Interviewer: The target is a DUF3151 domain-containing protein from Actinomycetes, possibly just one domain of it: MESYAYARTGYHRGLDALRRSGWKGHGPVPWEHEPNRGFLRALHALARAAQAIGEQDEYERCTQFLKDSSPAAAQTLG

The starting binder is a nanobody, numbered sequentially rather than by an antibody scheme: QVQLVESGGGLVQPGGSLRLSCAASGFTSKYYNFAWFRQAPGKEREGVSWLFERYAYETYVDSVKDRFTISRHNANNTVYLQMNMLKPEDTAIYYCAASEDKGFEEAEEAYDYWGQGTQVTVSS

This is the structural model for those sequences.
């Protein structure tokens, strides 16, 4: 429960930062670009937290979002 | 066809709370953007809060940050706006709006579906 709440906070802050840098909610977020890695790790952590508490729809949303944003991150964090 | 119906408006004293509801139906896509807009007498309609459903991501105009919370619970197709610490300047007609996912669009023009509005009045 607390693990999911902490993952959510990091995720939201990561999205805030991406939006400030100009990301419009679509298109790639490359793993190779170091500033993106905090967000990609937060998204991966959120997916794992959702899975752990049985929130299947949230897990699927996060997993697909990670793949859409960075296939390299999806493979690396795995 | 997407239909939105607001409820929960009313008269409250300064410092009070209200929760607005937006019952939604007719969705044809998996994800939508939802927003609350408001229009005070004699003013232009302004954005208040946004929920970007694909990203489970909520944003707020600065004047309501930390006082208002947008949410959507369960699969019941209802979007809420919890309004706390209400001030006279929050007096307005509040509108629920929606669009299919188009990224982080906050402008009124990006929203295709609108409710008829619910009045919120904050006065002593």
């Amino acid at each position: 429960m607390e693990s999911y709440a902490y993952a959510r906070t990091g995720y939201h802050r990561g999205l805030d930062a991406l939006r400030r840098s100009g990301w419009k909610g679509h298109g790639p977020v490359p793993w190779e670009h170091e500033p993106n890695r905090g967000f990609l790790r937060a998204l991966h952590a959120l997916a794992r937290a959702a899975q752990a508490i049985g929130e299947q729809d949230e897990y699927e949303r996060c997993t697909q979002f990670l793949k859409d944003s960075s296939p390299a991150a999806a493979q690396t964090l795995g | 066809q997407v239909q939105l119906v607001e409820s929960g408006g009313g008269l409250v004293q300064p410092g009070g709370s209200l929760r607005l509801s937006c019952a939604a139906s007719g969705f044809t896509s998996k994800y939508y953007n939802f927003a609350w807009f408001r229009q005070a007498p004699g003013k232009e309609r302004e954005g208040v809060s946004w929920l970007f459903e694909r990203y489970a991501y909520e944003t707020y105009v600065d004047s309501v940050k930390d006082r208002f919370t947008i949410s959507r619970h369960n699969a019941n197709n209802t979007v809420y706006l919890q309004m706390n610490m209400l001030k006279p300047e929050d007096t307005a007609i509040y509108y629920c709006a929606a669009s299919e996912d188009k990224g982080f669009e906050e402008a009124e023009e990006a929203y295709d579906y609108w409710g008829q509005g619910t009045q919120v009045t904050v006065s002593s």

Where do they meet?

Designer: Every structure and outcome here is computed, with nothing measured in a lab. The target presents helical residues, including R8, Y11, H12, L15, D16, R19, R61 and F65, and a loop from W23 to H26. The binder's CDR2, from R54 to E58, lies mostly against the helices, while F104 and E106 in CDR3 meet the loop and target R19.

Interviewer: What does the first candidate, G103E in CDR3, do?

Designer: Predicted affinity is about the same. The glycine only grazes target K24 and G25, whereas glutamate rests against K24 and H26, and binder Y55 picks up target W23. The added contact brings no clear benefit, so the starting design stays the parent, the best so far on which changes are made.

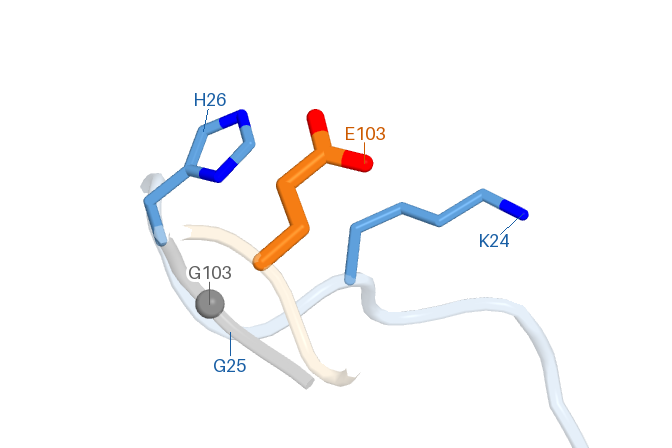
G103E is shown near target K24, G25 and H26, with the old side chain gray, the new one orange and target residues blue. Throughout, dashed lines are the polar contacts of just the one model drawn; the description keeps to bonds found in a majority of the models.

Interviewer: And F104Y, next door?

Designer: The modelled interface deteriorates sharply. The parent's phenylalanine nestles against target R19, W23, K24 and G25, with a backbone hydrogen bond to K24. Tyrosine yields no reliable binding geometry. Its extra hydroxyl may be awkward to accommodate, though there are no contacts to confirm that.

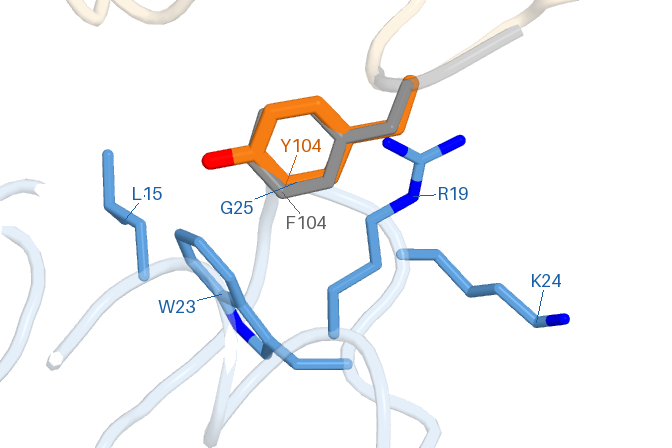
F104Y is shown with target L15, R19, W23, K24 and G25.

Interviewer: How about Y57I+E106L?

Designer: The calculation strongly disfavors it and cannot place the binder with confidence. In the parent, Y57 lies across target H12, L15, D16 and R19, hydrogen bonding to the last two, and E106 forms a salt bridge with R19. Both replacements lack polar groups, but their effects cannot be separated.

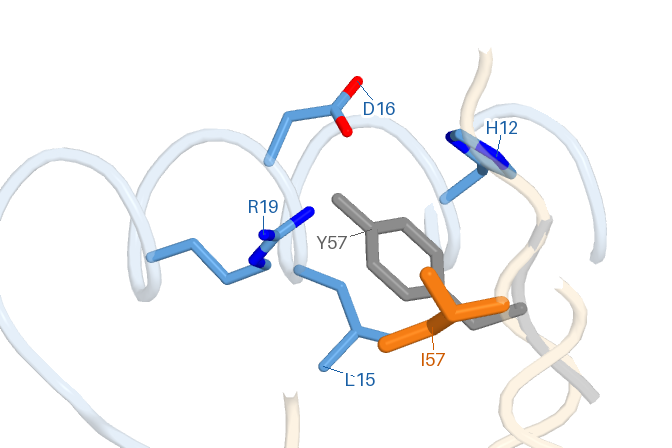
Y57I is laid onto the parent's pose beside target H12, L15, D16 and R19.

Interviewer: What happens with Y57H?

Designer: Predicted affinity is lower. Histidine touches target H12 and L15 and hydrogen bonds to H12 and D16, but misses R19. Binder A56 switches its backbone bond from target R8 to H12, and binder E58 loses its links to both, although F104 gains target L15. The shorter ring seems to unsettle CDR2.

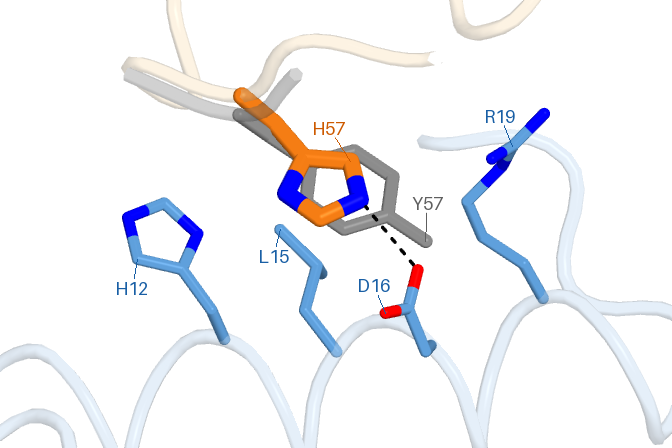
Y57H is shown with target H12, L15, D16 and R19.

Interviewer: And Y31G, over in CDR1?

Designer: The calculation is essentially indifferent. The tyrosine only brushes target R61, and glycine makes no lasting contact. Binder R54 also loses its backbone bond to R61, apparently at little cost. The parent stays.

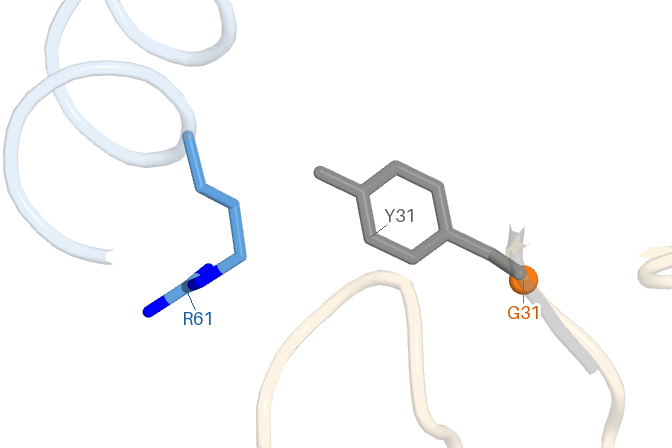
Y31G is shown near target R61.

Interviewer: What comes of R54T+F104A?

Designer: Predicted affinity is far lower, with no dependable pose. The parent's R54 bonds to target R61 through its backbone, which threonine could in principle do too. Alanine removes the ring that lies against the target loop, a plausible cause, though the pair does not isolate it.

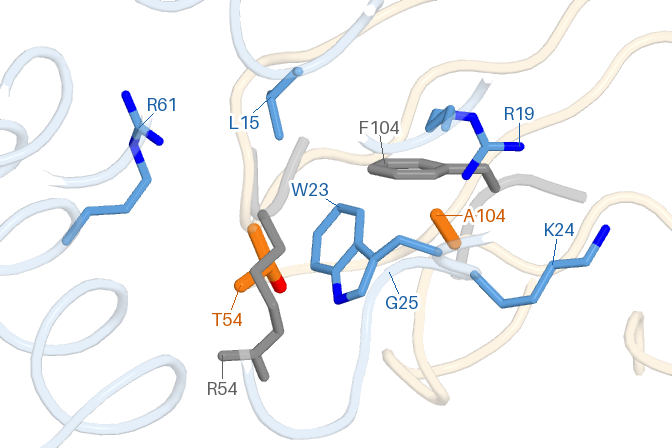
R54T+F104A is shown with target L15, R19, W23, K24, G25 and R61.

Interviewer: What about A56G+E106D?

Designer: The modelled interface holds about level. Glycine keeps alanine's backbone hydrogen bond to target R8, and aspartate keeps glutamate's salt bridge to target R19. A shorter acid evidently still reaches. Neither change is carried forward.

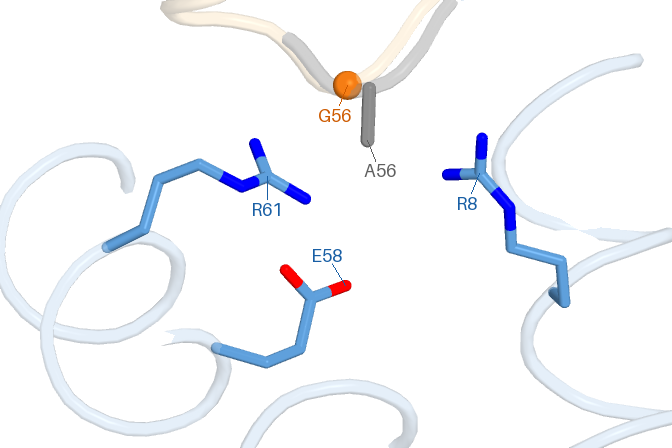
A56G is shown with target R8, E58 and R61.

Interviewer: And A107P in CDR3?

Designer: It is neither favored nor disfavored. Neither alanine nor proline makes sustained contact with the target, and the loop appears to tolerate the stiffer residue. Alanine stays.

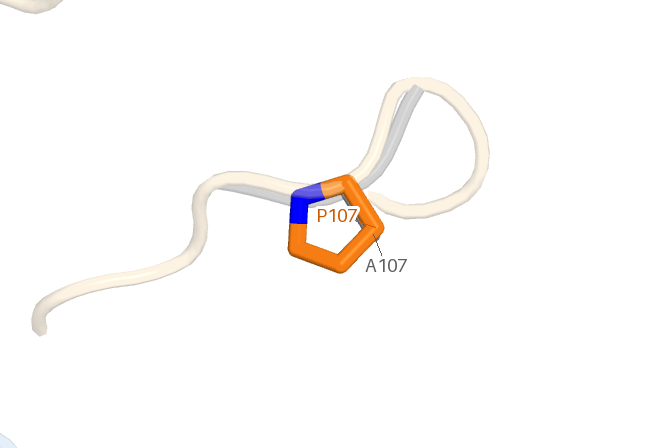
A107P is shown with no target residue close enough to draw.

Interviewer: How does Y55R in CDR2 fare?

Designer: The modelled interface improves, and this becomes the parent. Like tyrosine, arginine uses its backbone to bond with target Y11 and R61, hydrogen bonds to the backbone of G25 and leans on F65. It stops pressing against G25. A slimmer, flexible side chain may fit better, but the contacts alone don't explain the gain.

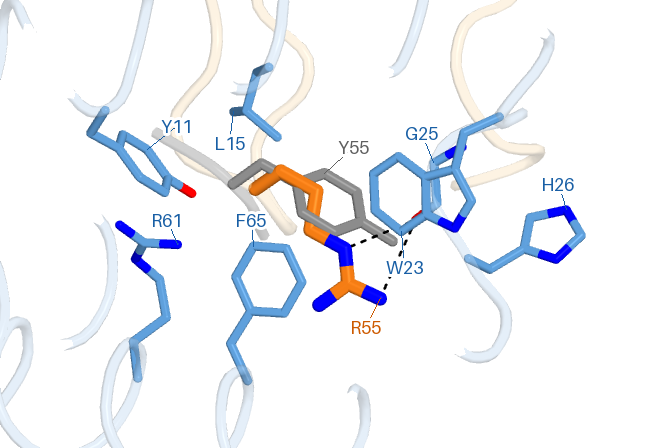
Y55R is shown with target Y11, L15, W23, G25, H26, R61 and F65.

Interviewer: What does A56N+Y57K do to that parent?

Designer: It deteriorates badly as a modelled interface, leaving no trustworthy pose. The parent has A56 bonded by its backbone to target R8 and Y57 spread over the helix from H12 to R19. This candidate alone cannot tell us which replacement is responsible.

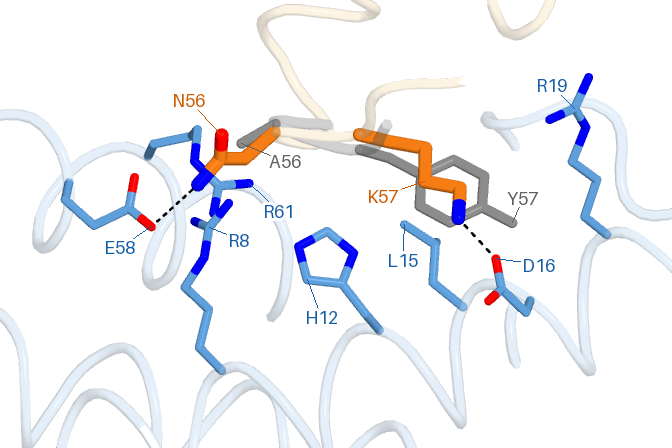
A56N+Y57K is shown with target R8, H12, L15, D16, R19, E58 and R61.

Interviewer: And Y57K by itself?

Designer: Predicted affinity is much lower, so lysine alone suffices for a large loss. It touches target L15 and forms a salt bridge with D16, but puts positive charge beside R19, where tyrosine had a hydrogen bond. Backbone bonds from binder R55, A56 and E58 to target R61, R8 and H12 also vanish. One salt bridge apparently cannot replace the ring's broad fit.

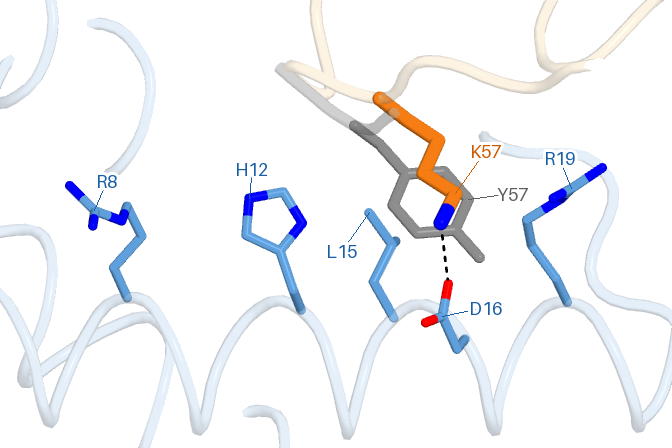
Y57K is shown with target R8, H12, L15, D16 and R19.

Interviewer: What about F104D+E106Q?

Designer: The pair is heavily disfavored by the calculation, and the binder's placement becomes uncertain. Aspartate puts a small charged group where phenylalanine covered target W23 and its neighbors, while glutamine removes the charge that paired with target R19. Either or both could matter.

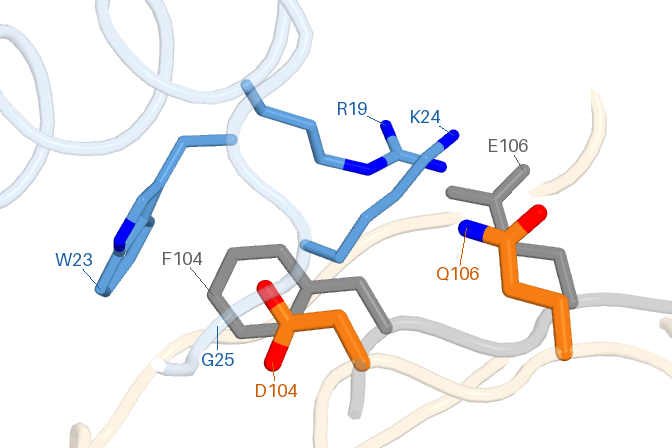
F104D+E106Q is shown with target R19, W23, K24 and G25.

Interviewer: How does Y57L turn out?

Designer: The modelled interface deteriorates greatly. Leucine touches target L15 and R19 but gives up H12, D16 and tyrosine's hydrogen bonds. Binder R55 and E58 lose backbone bonds to target R61 and H12. New contacts from binder Y31 to R61 and A56 to H12 don't compensate. Hydrophobicity alone seems insufficient on this partly polar surface.

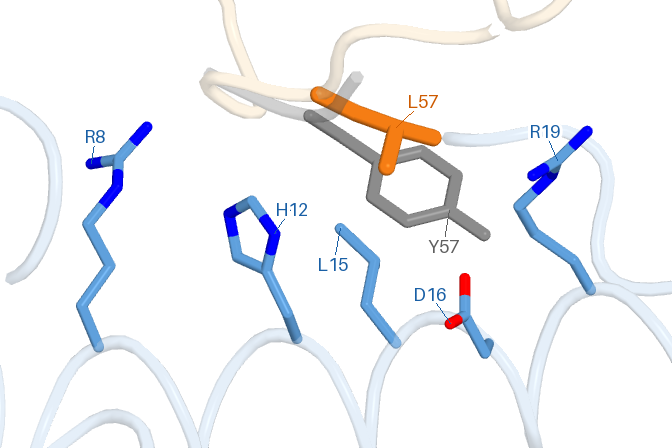
Y57L is shown with target R8, H12, L15, D16 and R19.

Interviewer: And A56W?

Designer: Predicted affinity is lower. The backbone bond to target R8 survives and binder T59 gains contact with target R19, but the indole finds no steady partner. Its bulk may be unwelcome, although the contacts show no clear cause.

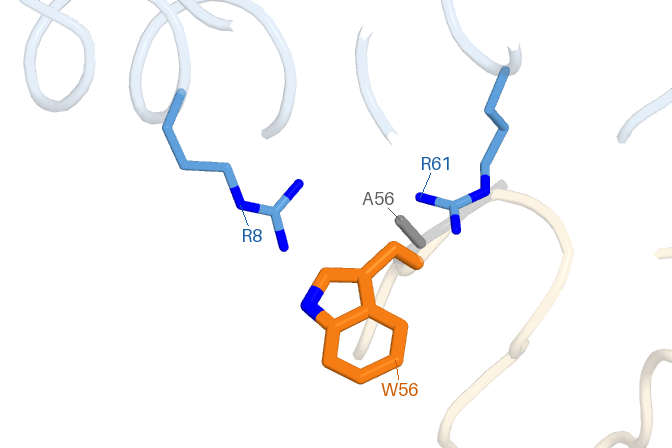
A56W is shown with target R8 and R61.

Interviewer: What happens with R55L+A56N?

Designer: The calculation favors it, and both changes enter the parent. Leucine keeps the backbone bonds to target Y11 and R61 and sits against W23 as well as F65, a natural setting for a nonpolar group. It loses arginine's bond to the target G25 backbone, but binder R54 now makes one. Asparagine retains the backbone bond to target R8, adds a hydrogen bond to the target's E58 and rests on R61. Either change could contribute.

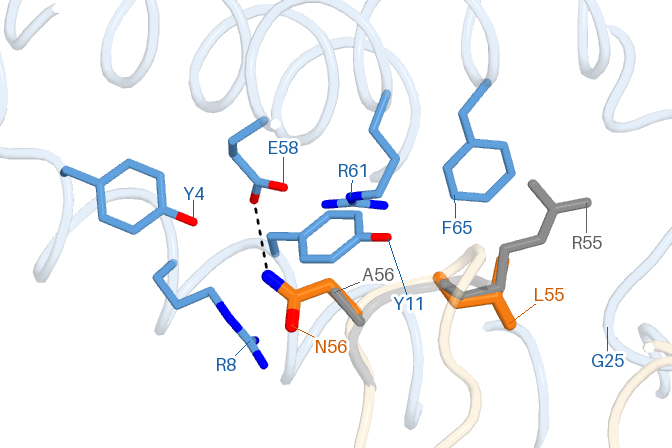
R55L+A56N is shown with target Y4, R8, Y11, G25, E58, R61 and F65.

Interviewer: And E58D, at the binder's own position 58?

Designer: Predicted affinity is higher, making this the new parent. Aspartate preserves the salt bridge with target R8 and the backbone bond to H12, and adds a second hydrogen bond to H12. The shorter side chain probably holds its carboxylate where it can serve both partners.

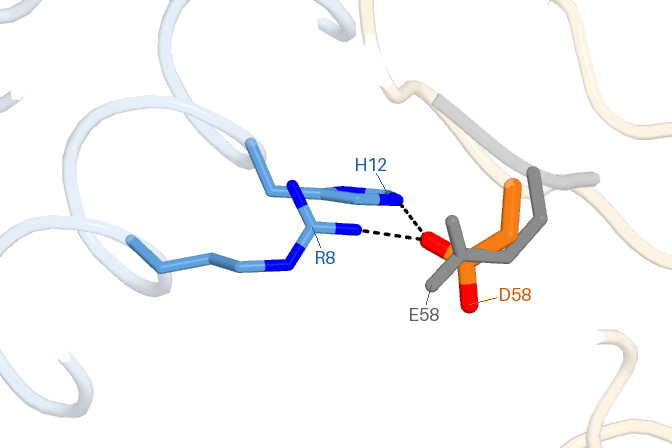
Binder E58D is shown with target R8 and H12.

Interviewer: What does F104Y do in this background?

Designer: The modelled interface deteriorates, though less than before. This time there is a pose, with tyrosine matching phenylalanine's contacts to target R19, W23, K24 and G25, including the backbone bond. Those contacts don't explain the loss, but the hydroxyl is disfavored in both backgrounds.

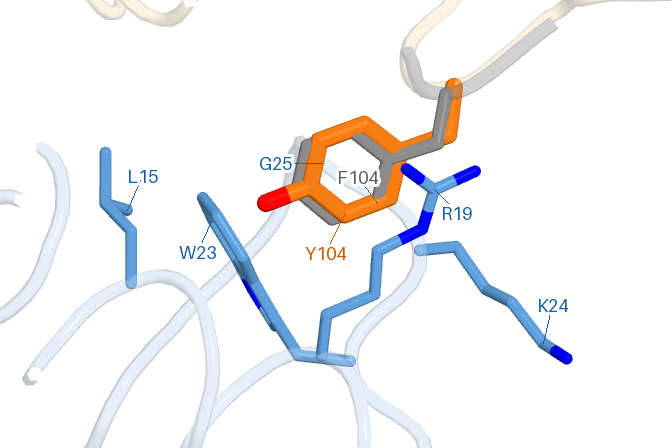
F104Y is shown with target L15, R19, W23, K24 and G25.

Interviewer: And L55Y, restoring the original residue?

Designer: It is disfavored by the calculation. Tyrosine keeps leucine's contacts, touches target G25 and bonds to its backbone, and binder F104 gains a backbone bond to target R19. However, binder R54 loses its bond to G25, and N56 no longer rests on target R61. The ring may displace its neighbors, consistent with arginine also being preferred to it.

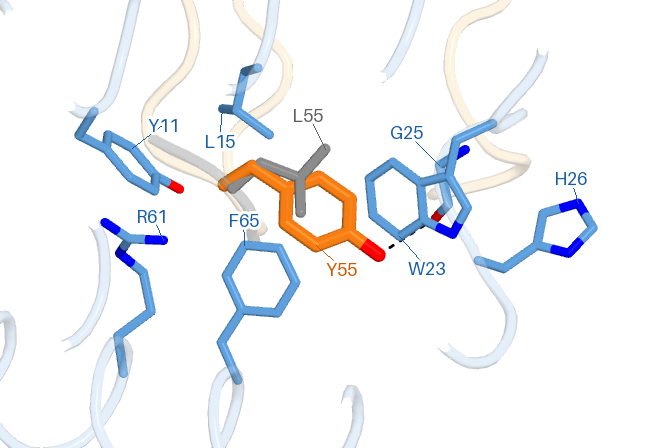
L55Y is shown with target Y11, L15, W23, G25, H26, R61 and F65.

Interviewer: How about N56G?

Designer: Predicted affinity is lower. Glycine keeps the backbone bond to target R8 but loses the hydrogen bond to target E58 and the contact with R61. Binder Y31 now touches R61 and L55 touches target G25, without making up the difference. Asparagine's side chain therefore appears useful in its own right.

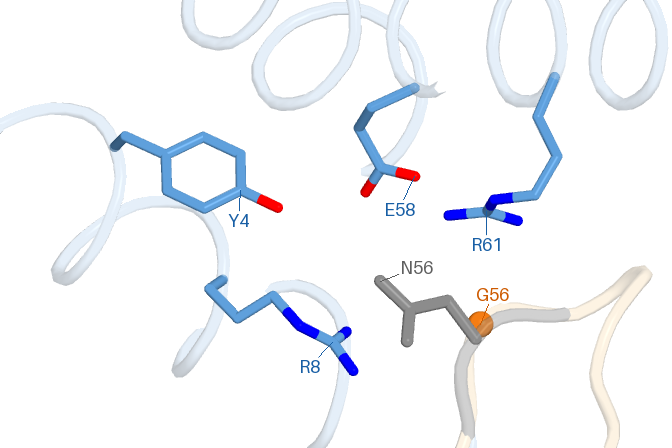
N56G is shown with target Y4, R8, E58 and R61.

Interviewer: Which design is best overall?

Designer: The one carrying Y55L+A56N+E58D, all in CDR2. Its modelled interface is confident and greatly improved over the start. Its sequence is: QVQLVESGGGLVQPGGSLRLSCAASGFTSKYYNFAWFRQAPGKEREGVSWLFERLNYDTYVDSVKDRFTISRHNANNTVYLQMNMLKPEDTAIYYCAASEDKGFEEAEEAYDYWGQGTQVTVSS

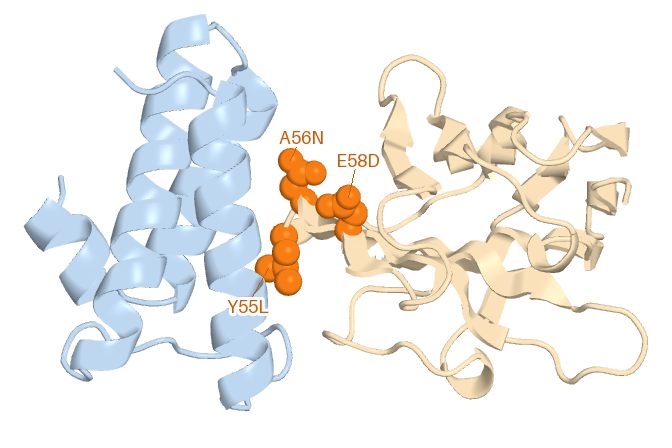
The whole final complex shows the target pale blue, the binder pale orange and side chains that differ from the start as orange spheres.

Interviewer: So what does this target want from a binder?

Designer: The predictions favor a CDR2 whose backbone bonds to target R8, Y11, H12 and R61, with side chains sized to fit around those bonds. They favor leucine at binder position 55 against target W23 and F65, asparagine at 56 toward target E58 and R61, and aspartate at 58 between target R8 and H12. Position 57 suits tyrosine, which covers target H12 and L15 while bonding to D16. In CDR3, they favor phenylalanine at 104 against the target loop. An acid at 106 pairs with target R19, though its removal is never tested alone.

The predictions argue against histidine, lysine or leucine at 57, tyrosine at 55 or 104, and tryptophan at 56, where glycine also falls short of asparagine. The changes tried at 31, 103 and 107 make little computed difference.